Substitutions in an antibody Fv against a Herbiconiux ricin B lectin domain protein

The target is a ricin B lectin domain-containing protein from Herbiconiux, possibly just one domain of it.

Target sequence: MSQLTSLDRLPWRHGDRTHYEHGGQRYFLAASNGTTWVLGDGDTGRTLAILRVDENQGTQHWTLRGPAHDLSGESWLLLLAAV

The site is mostly beta strand, with nonpolar Phe28, Val38 and Ile50, polar Ser32, Asn33 and Thr36, and charged Arg17 and Arg52. Loops contribute His14, Gly45, Thr47 and Pro67.

Starting Fv: VH: EVQLVESGGGLVQPGGSLRLSCAASGYTFTDYYINWVRQAPGKGLEWVGWIYPGDGSTTYAADFKRRFTFSLDTSKSTAYLQMNSLRAEDTAVYYCAKDLLPGVEGSQILDVWGQGTLVTVSS VL: DIQLTQSPSSLSASVGDRVTITCSASQDVYFGLNWYQQKPGKAPKVLIYFIEDLFSGVPSRFSGSGSGTDFTLTISSLQPEDFATYYCQQFYEYPVTFGQGTKVEIK

In silico complex, binder last:
């Protein structure tokens, strides 16, 4: 099981997913399109949040939003680490 | 080419039963949830529930739980909707539809629909 | 159950008009809101999912926005092929529910 900190990229093809473990919990990231990913519970398959990127003048802005998450920043890895 | 085809609709008397089929092709049947949605003539859309071919699990809207049953034949890539104790208000076009994302529970984004099959419940 | 109320129920508009349809939810649905188009005699087709993500092949004149309980589908320049009924749909909690629909007619 890969740890979150060992991920070097997000899945990119529609329907591709990456599974990882963080804080003793199993997760998956599923690519929806080029700017949106589903963060899911690796055990139940339930959707926990949506990870999005918006690029403005070369700067990426990431958001992770769902019922229990409302995070933003410039690093998708740091957002996922705060889950 | 991803395709869903419903069949089995027709005229049935109140209290009767009918089994609808949803034949899938062009994708890995066991990877994606199948939803059933109905539409009464001239009315809006109503979700009936889903079945997941990956493990056979189901969820029904409460109004259908006692009278409608989902099932599968994975060797035929086909989902079924068994309808019992039919009433006039069950008259509708019945659609099956595939979820967009494989294996994601609780995310109903219906990207491919069948053409629908008409069920008419009339005495 | 989460109720979705669309406004208006119907409208008439000319080719080239900006069309706006609203969907109001009885409670927060977070990311769980989609838009569908349905033409007479056809199955619905997904246009937009996760509030604002455009489905593959859908023209860029369609856009979605909103948060919390209030959501909007916009057609920036109405085309003859856009005359149809539009539905919002939530999947935040079961049962999955649809709005009552908005019929768009060409003047």
């Amino acid at each position: 099981m890969s740890q979150l900190t060992s991920l070097d990229r997000l899945p990119w093809r529609h329907g591709d997913r990456t599974h990882y473990e963080h804080g003793g919990q199993r997760y998956f990231l599923a690519a929806s399109n080029g700017t949106t990913w589903v963060l899911g519970d690796g055990d139940t398959g339930r959707t926990l949040a949506i990870l999005r990127v918006d690029e403005n003048q070369g700067t990426q802005h990431w958001t992770l939003r769902g019922p229990a998450h409302d995070l933003s920043g410039e690093s998708w890895l740091l957002l996922l680490a705060a889950v | 080419e991803v395709q869903l085809v419903e069949s089995g609709g027709g005229l049935v008397q109140p209290g009767g039963s009918l089994r609808l089929s949803c034949a899938a092709s062009g994708y890995t049947f066991t990877d994606y949830y199948i939803n059933w949605v109905r539409q009464a003539p001239g009315k809006g859309l109503e979700w009936v529930g889903w079945i997941y071919p990956g493990d056979g699990s189901t969820t029904y809207a409460a109004d259908f739980k006692r009278r409608f049953t989902f099932s599968l034949d994975t060797s035929k890539s086909t989902a079924y909707l068994q309808m019992n104790s039919l009433r006039a208000e069950d008259t509708a076009v019945y659609y099956c539809a595939k979820d967009l994302l494989p294996g994601v529970e609780g995310s109903q984004i219906l990207d491919v629909w069948g053409q629908g099959t008409l069920v008419t419940v009339s005495s | 159950d989460i109720q979705l109320t669309q406004s208006p129920s119907s409208l008439s508009a000319s080719v080239g008009d900006r069309v706006t349809i609203t969907c109001s939810a009885s409670q927060d649905v977070y990311f769980g809101l989609n838009w569908y188009q349905q033409k007479p005699g056809k199955a619905p087709k997904v246009l937009i999912y996760f509030i604002e993500d455009l489905f593959s092949g859908v023209p860029s004149r369609f856009s979605g926005s909103g948060s919390g309980t209030d959501f909007t589908l916009t057609i920036s320049s109405l085309q003859p092929e856009d005359f149809a009924t539009y539905y919002c749909q939530q999947f935040y909690e079961y049962p999955v529910t649809f709005g009552q629909g908005t019929k768009v007619e060409i003047k």

Binder residues carry H: for the heavy chain or L: for the light, and target residues have no prefix. Numbering is sequential along each chain. All structures and binding effects here come from prediction rather than measurement. Each step modifies the current lead, initially the starting Fv.

1. Changing H:leucine 101 to histidine and L:tyrosine 30 to phenylalanine leaves predicted binding about the same. In CDR-H3, H:His101 adds a hydrogen bond to Ser32 and contact with Val38. In CDR-L1, L:Phe30 rests on Pro67 as the tyrosine does, so that contact needs no hydroxyl. The starting Fv remains the current lead.

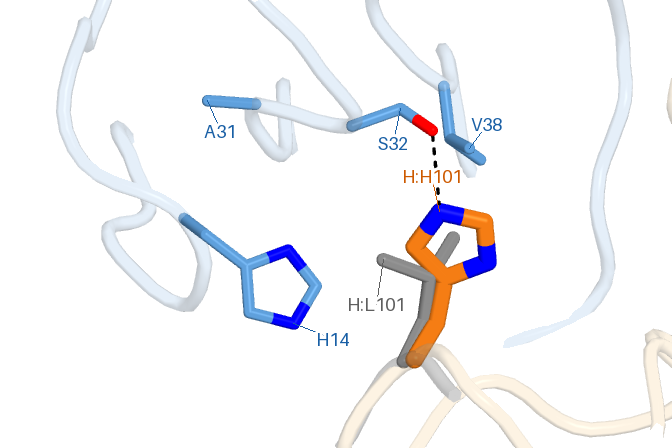
H:leucine 101 to histidine, with the old side chain gray, the new one orange, and target His14, Ala31, Ser32 and Val38 blue. Only one of the repeated predictions is pictured each time, with dashes for its possible hydrogen bonds; some don't hold up in repeat predictions, and the text doesn't count them.

2. With H:leucine 101 to arginine and H:glycine 103 to isoleucine, the Fv is predicted to bind far worse. No reliable complex emerges. The leucine lies against Ser32 and the glycine grazes Arg17 and Gly45, so larger replacements may crowd CDR-H3. Neither is kept.

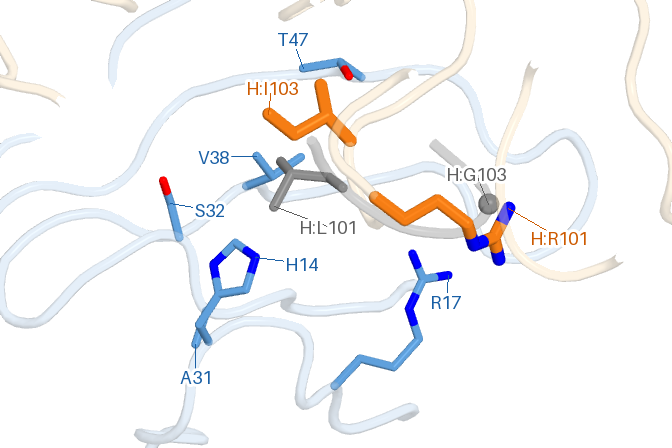
H:leucine 101 to arginine and H:glycine 103 to isoleucine, overlaid on the earlier pose near Arg17, Ser32 and Val38.

3. Substituting L:tyrosine 49 to phenylalanine and L:aspartate 53 to serine makes predicted binding far worse, and the placement uncertain. Framework L:Tyr49 hydrogen-bonds to Ser32 and Asn33, while L:Asp53 in CDR-L2 bonds to Asn33 and Thr36 and pairs with Arg52. Removing the hydroxyl and carboxylate probably dismantles this network.

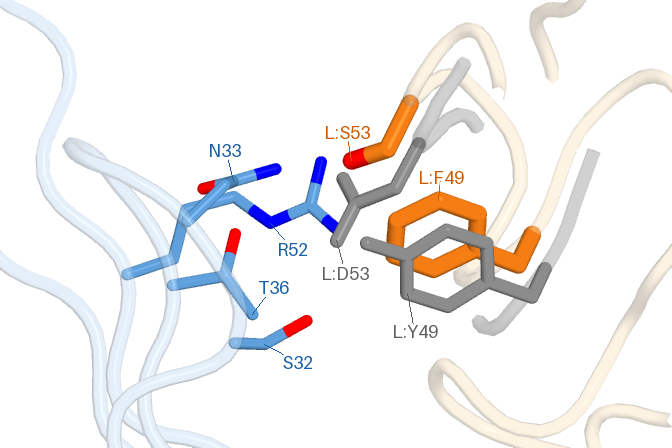
L:tyrosine 49 to phenylalanine and L:aspartate 53 to serine beside Ser32, Asn33, Thr36 and Arg52.

4. The variant with H:glycine 103 to proline and H:valine 104 to leucine is predicted to bind far worse and cannot be placed confidently. Proline may forbid a loop shape that glycine allows, or leucine may fit poorly where valine meets Phe28.

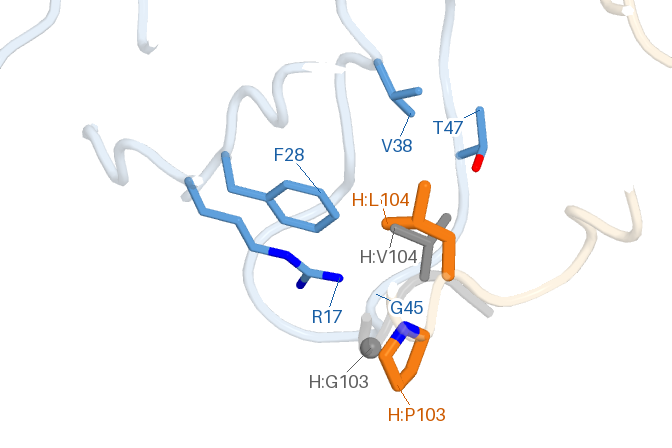
H:glycine 103 to proline and H:valine 104 to leucine near Arg17, Phe28 and Val38.

5. Combining H:leucine 101 to histidine, H:valine 104 to isoleucine and L:tyrosine 30 to phenylalanine gives an Fv predicted to bind better. H:Ile104 keeps Phe28 and, one carbon larger, also reaches Val38. H:His101 bonds to Ser32, L:Phe30 stays on Pro67, and H:Gly103 gains a backbone hydrogen bond to Arg17. Only the isoleucine differs from step 1, so it earns the credit in this background, probably through fuller nonpolar packing. All three carry forward.

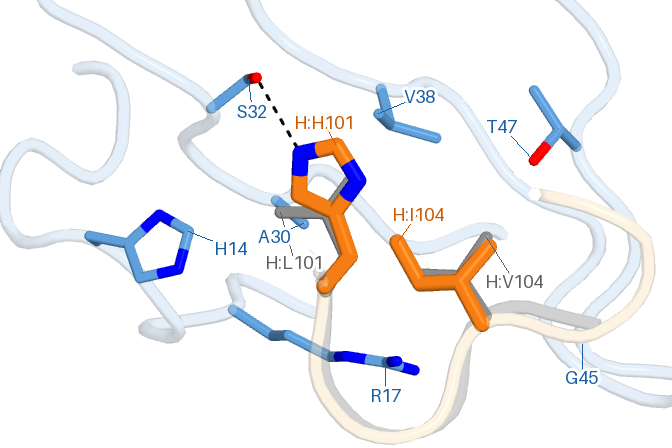
H:valine 104 to isoleucine and H:leucine 101 to histidine with Arg17, Ser32 and Val38.

6. After H:leucine 100 to phenylalanine and L:valine 96 to alanine, the design is predicted to bind better. H:Phe100 retains the backbone hydrogen bond and packing with His14, whose ring may suit an aromatic neighbour, and H:His101 now touches His14 too. Position L:96 in CDR-L3 has no stable target contact either way. This becomes the current lead.

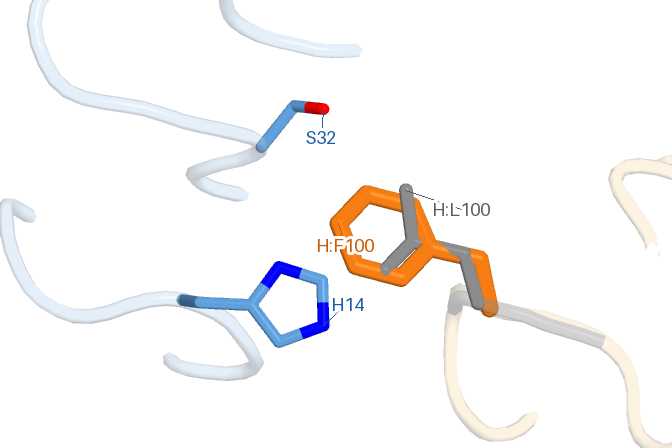
H:leucine 100 to phenylalanine beside His14 and Ser32.

7. Changing H:serine 107 to valine and H:leucine 110 to phenylalanine, both in CDR-H3, yields a variant predicted to bind better. H:Val107 gains packing against Thr47, while H:110 remains without a steady contact. Meanwhile H:Glu105 loses its backbone bond to Gly45 and a salt bridge to Arg46, and L:Tyr49 loses its bond to Ser32, so contacts alone explain the gain poorly. Both substitutions are kept.

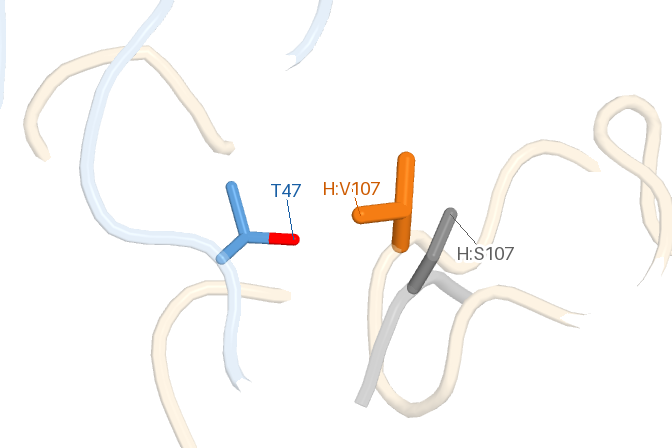
H:serine 107 to valine beside Thr47.

8. With L:phenylalanine 31 to tyrosine and L:aspartate 53 to leucine, predicted binding is far worse. L:Phe31 sits among Thr47, Ala49, Ile50 and Gly66. The tyrosine keeps only Ile50, shifting toward Arg52 and Arg65 and bonding to Thr63. L:Leu53 touches Thr36 but cannot supply the aspartate's hydrogen bonds or salt bridge, and L:Phe50 loses Val38. Renewed polar contacts from H:Glu105 apparently do not compensate.

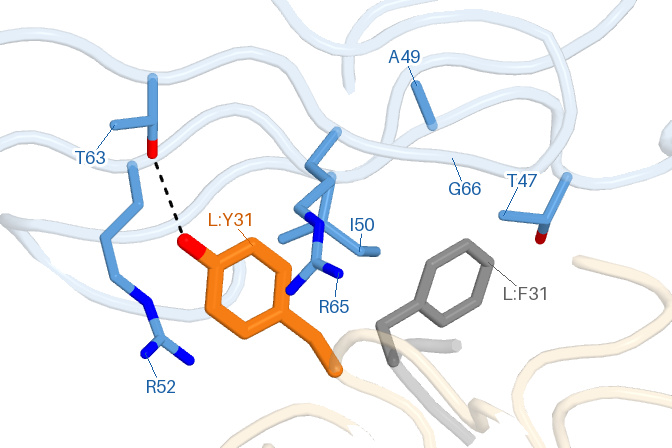
L:phenylalanine 31 to tyrosine among Thr47, Ile50, Arg52, Thr63 and Arg65.

9. Reverting H:phenylalanine 100 to leucine, H:histidine 101 to leucine and L:phenylalanine 30 to tyrosine gives a design predicted to bind worse. H:Leu100 still holds His14 and L:Tyr30 adds Gly66, but H:Leu101 lacks the Ser32 hydrogen bond and His14 contact, and H:Val107 leaves Thr47. Read with steps 1 and 6, this suggests that the two heavy-chain rings work together around His14.

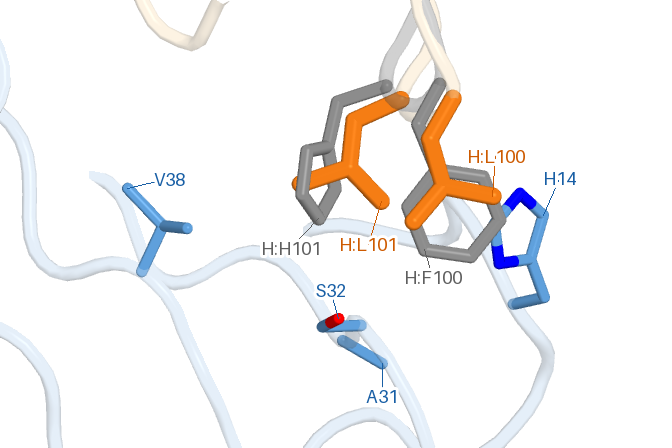
H:phenylalanine 100 to leucine and H:histidine 101 to leucine near His14, Ser32 and Val38.

10. An Fv carrying L:phenylalanine 30 to isoleucine, L:phenylalanine 31 to leucine and L:tyrosine 49 to arginine is predicted to bind far worse. Its position on the target is unresolved. Smaller aliphatic side chains may cover the surface from Thr47 to Pro67 less well, and arginine may not reproduce the bond to Asn33.

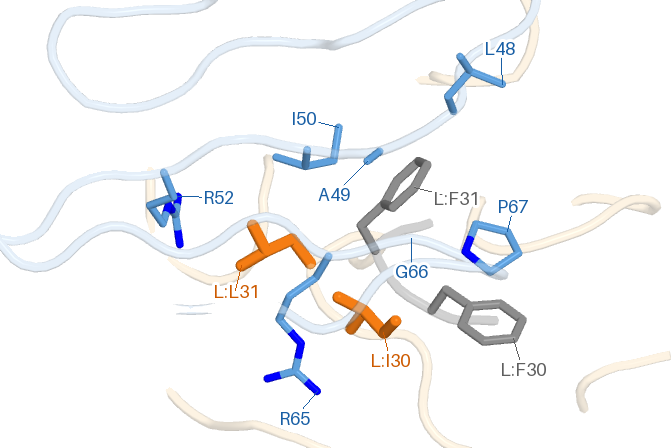
L:phenylalanine 30 to isoleucine and L:phenylalanine 31 to leucine near Ala49, Ile50, Gly66 and Pro67.

11. Together, H:phenylalanine 100 to methionine, L:tyrosine 49 to asparagine and L:tyrosine 92 to lysine make predicted binding far worse. Methionine preserves its position's His14 contacts, but the shorter L:Asn49 loses Asn33 and only brushes Ser32, and L:Lys92 in CDR-L3 gives up Pro67. H:His101 also parts from His14 and L:Phe50 from Val38, suggesting a general loosening.

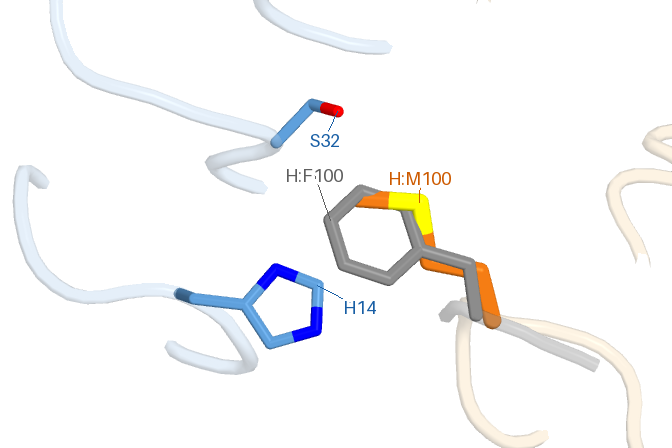
H:phenylalanine 100 to methionine beside His14 and Ser32.

12. With H:phenylalanine 100 to tryptophan and L:tyrosine 92 to threonine, the Fv is predicted to bind far worse. Tryptophan adds another hydrogen bond to His14 and touches Ser32, while threonine loses Pro67. The bulky indole may carry a cost, but these contacts do not explain so large a drop.

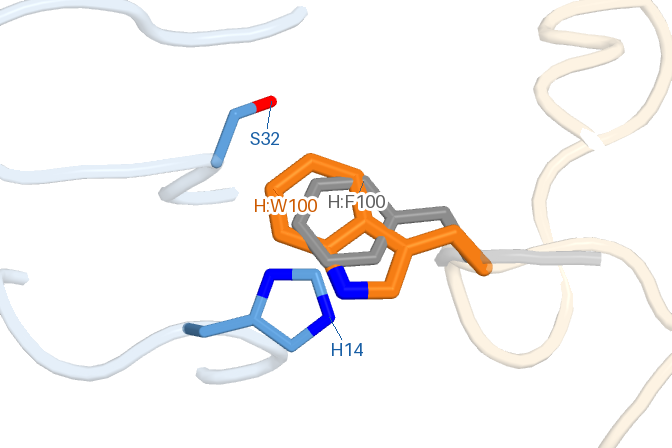
H:phenylalanine 100 to tryptophan beside His14 and Ser32.

13. Pairing H:phenylalanine 100 to tyrosine with L:phenylalanine 50 to arginine produces a variant predicted to bind far worse, with no dependable bound structure. L:Phe50 in CDR-L2 covers Thr36, Val38 and Ile50, so arginine would bring positive charge to a largely nonpolar patch near Arg52. The added hydroxyl near His14 could also contribute.

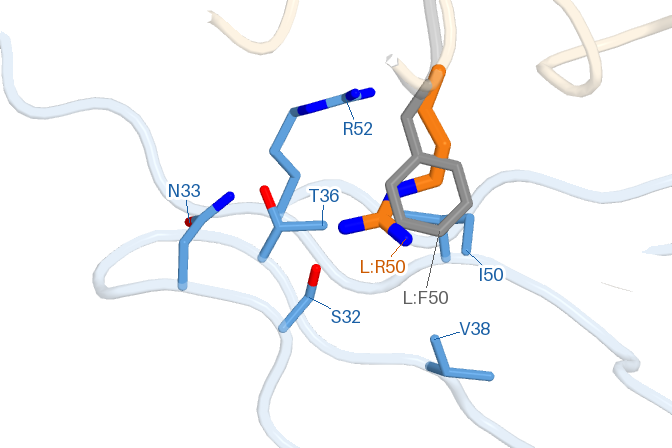
L:phenylalanine 50 to arginine, overlaid on the earlier pose near Thr36, Val38, Ile50 and Arg52.

14. Substituting H:serine 57 to aspartate and L:tyrosine 92 to aspartate gives an Fv predicted to bind better. Position H:57 in CDR-H2 has no lasting target contact before or after, and L:Asp92 loses the tyrosine's packing on Pro67. Contacts do not explain the gain, though longer-range electrostatics might. Losing Pro67 alone therefore seems unlikely to explain steps 11 and 12. Both aspartates join the current lead.

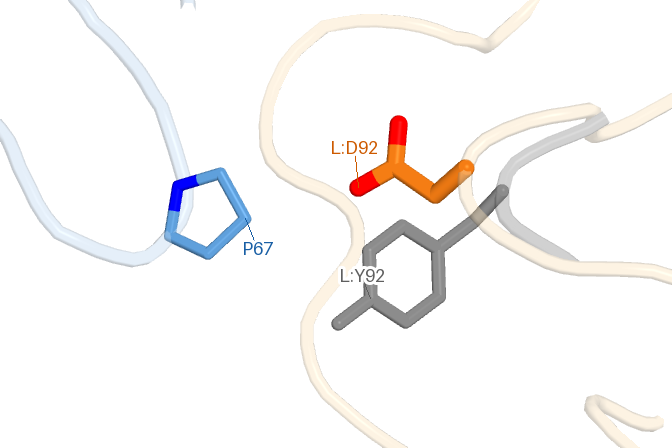
L:tyrosine 92 to aspartate near Pro67.

15. After H:proline 102 to isoleucine and L:aspartate 53 to glutamate, the design is predicted to bind worse. H:Ile102 keeps the backbone bond to Arg17 but loses Gly15, while glutamate retains all the aspartate's partners. The cost may lie in losing proline's packing and rigidity, or in accommodating a longer acid.

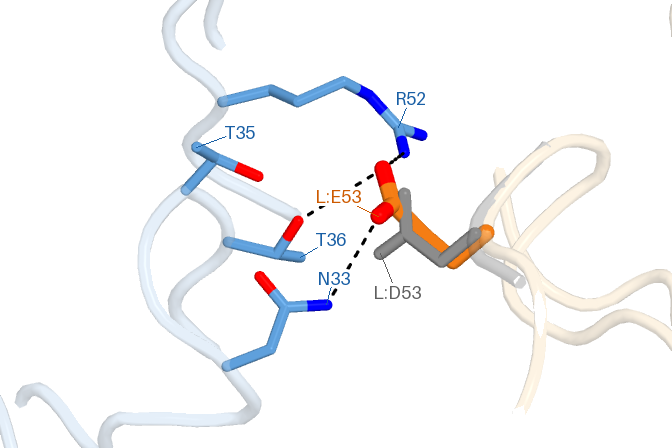
L:aspartate 53 to glutamate beside Asn33, Thr36 and Arg52.

16. Changing H:glycine 103 to serine, L:phenylalanine 50 to histidine and L:glutamate 52 to serine makes predicted binding far worse. L:His50 bonds to Ser32 but loses Val38 and Ile50, and L:Ser52 forfeits the salt bridge to Arg52. New contacts, including backbone bonds from H:Ser103 to Arg17 and H:Glu105 to Gly45, seem not to repay the lost packing and charge pairing.

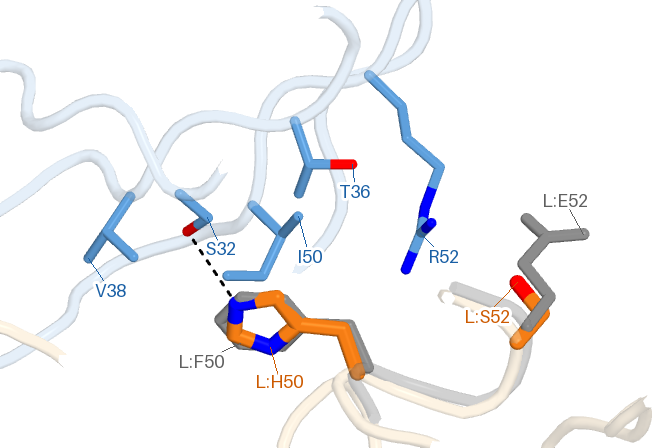
L:phenylalanine 50 to histidine and L:glutamate 52 to serine near Ser32, Val38, Ile50 and Arg52.

The best design is the one from step 14, which also carries the substitutions of steps 5, 6 and 7. It is predicted to bind far better than the start, with a confidently modelled interface.

Final Fv: VH: EVQLVESGGGLVQPGGSLRLSCAASGYTFTDYYINWVRQAPGKGLEWVGWIYPGDGDTTYAADFKRRFTFSLDTSKSTAYLQMNSLRAEDTAVYYCAKDFHPGIEGVQIFDVWGQGTLVTVSS VL: DIQLTQSPSSLSASVGDRVTITCSASQDVFFGLNWYQQKPGKAPKVLIYFIEDLFSGVPSRFSGSGSGTDFTLTISSLQPEDFATYYCQQFDEYPATFGQGTKVEIK

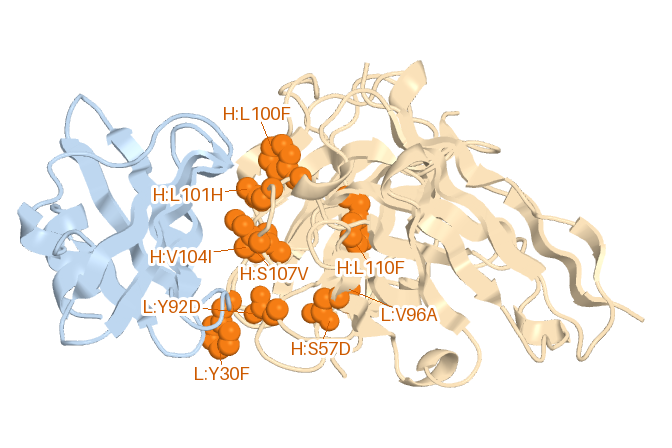
The whole final complex, with the target pale blue, the binder pale orange and side chains that differ from the start as orange spheres.

Against this target, the predictions favor a CDR-H3 with H:Phe100 and H:His101 around His14 and Ser32, H:Pro102 on Gly15, glycine at H:103, and H:Ile104 spanning Phe28 and Val38. In the light chain they favor an aromatic ring at L:30 on Pro67, phenylalanines at L:31 and L:50 around Ile50, L:Tyr49 bonding to Asn33, and the acids L:Glu52 and L:Asp53 paired with Arg52. H:Asp57, H:Val107, H:Phe110, L:Asp92 and L:Ala96 accompany predicted gains without being main contacts in the final complex.

The predictions disfavor variants that enlarge H:Gly103, replace the rings at L:31, L:49 or L:50, or remove the acids facing Arg52, even when hydrogen bonds appear elsewhere. These substitutions are tested only in groups, so the share of each remains an inference.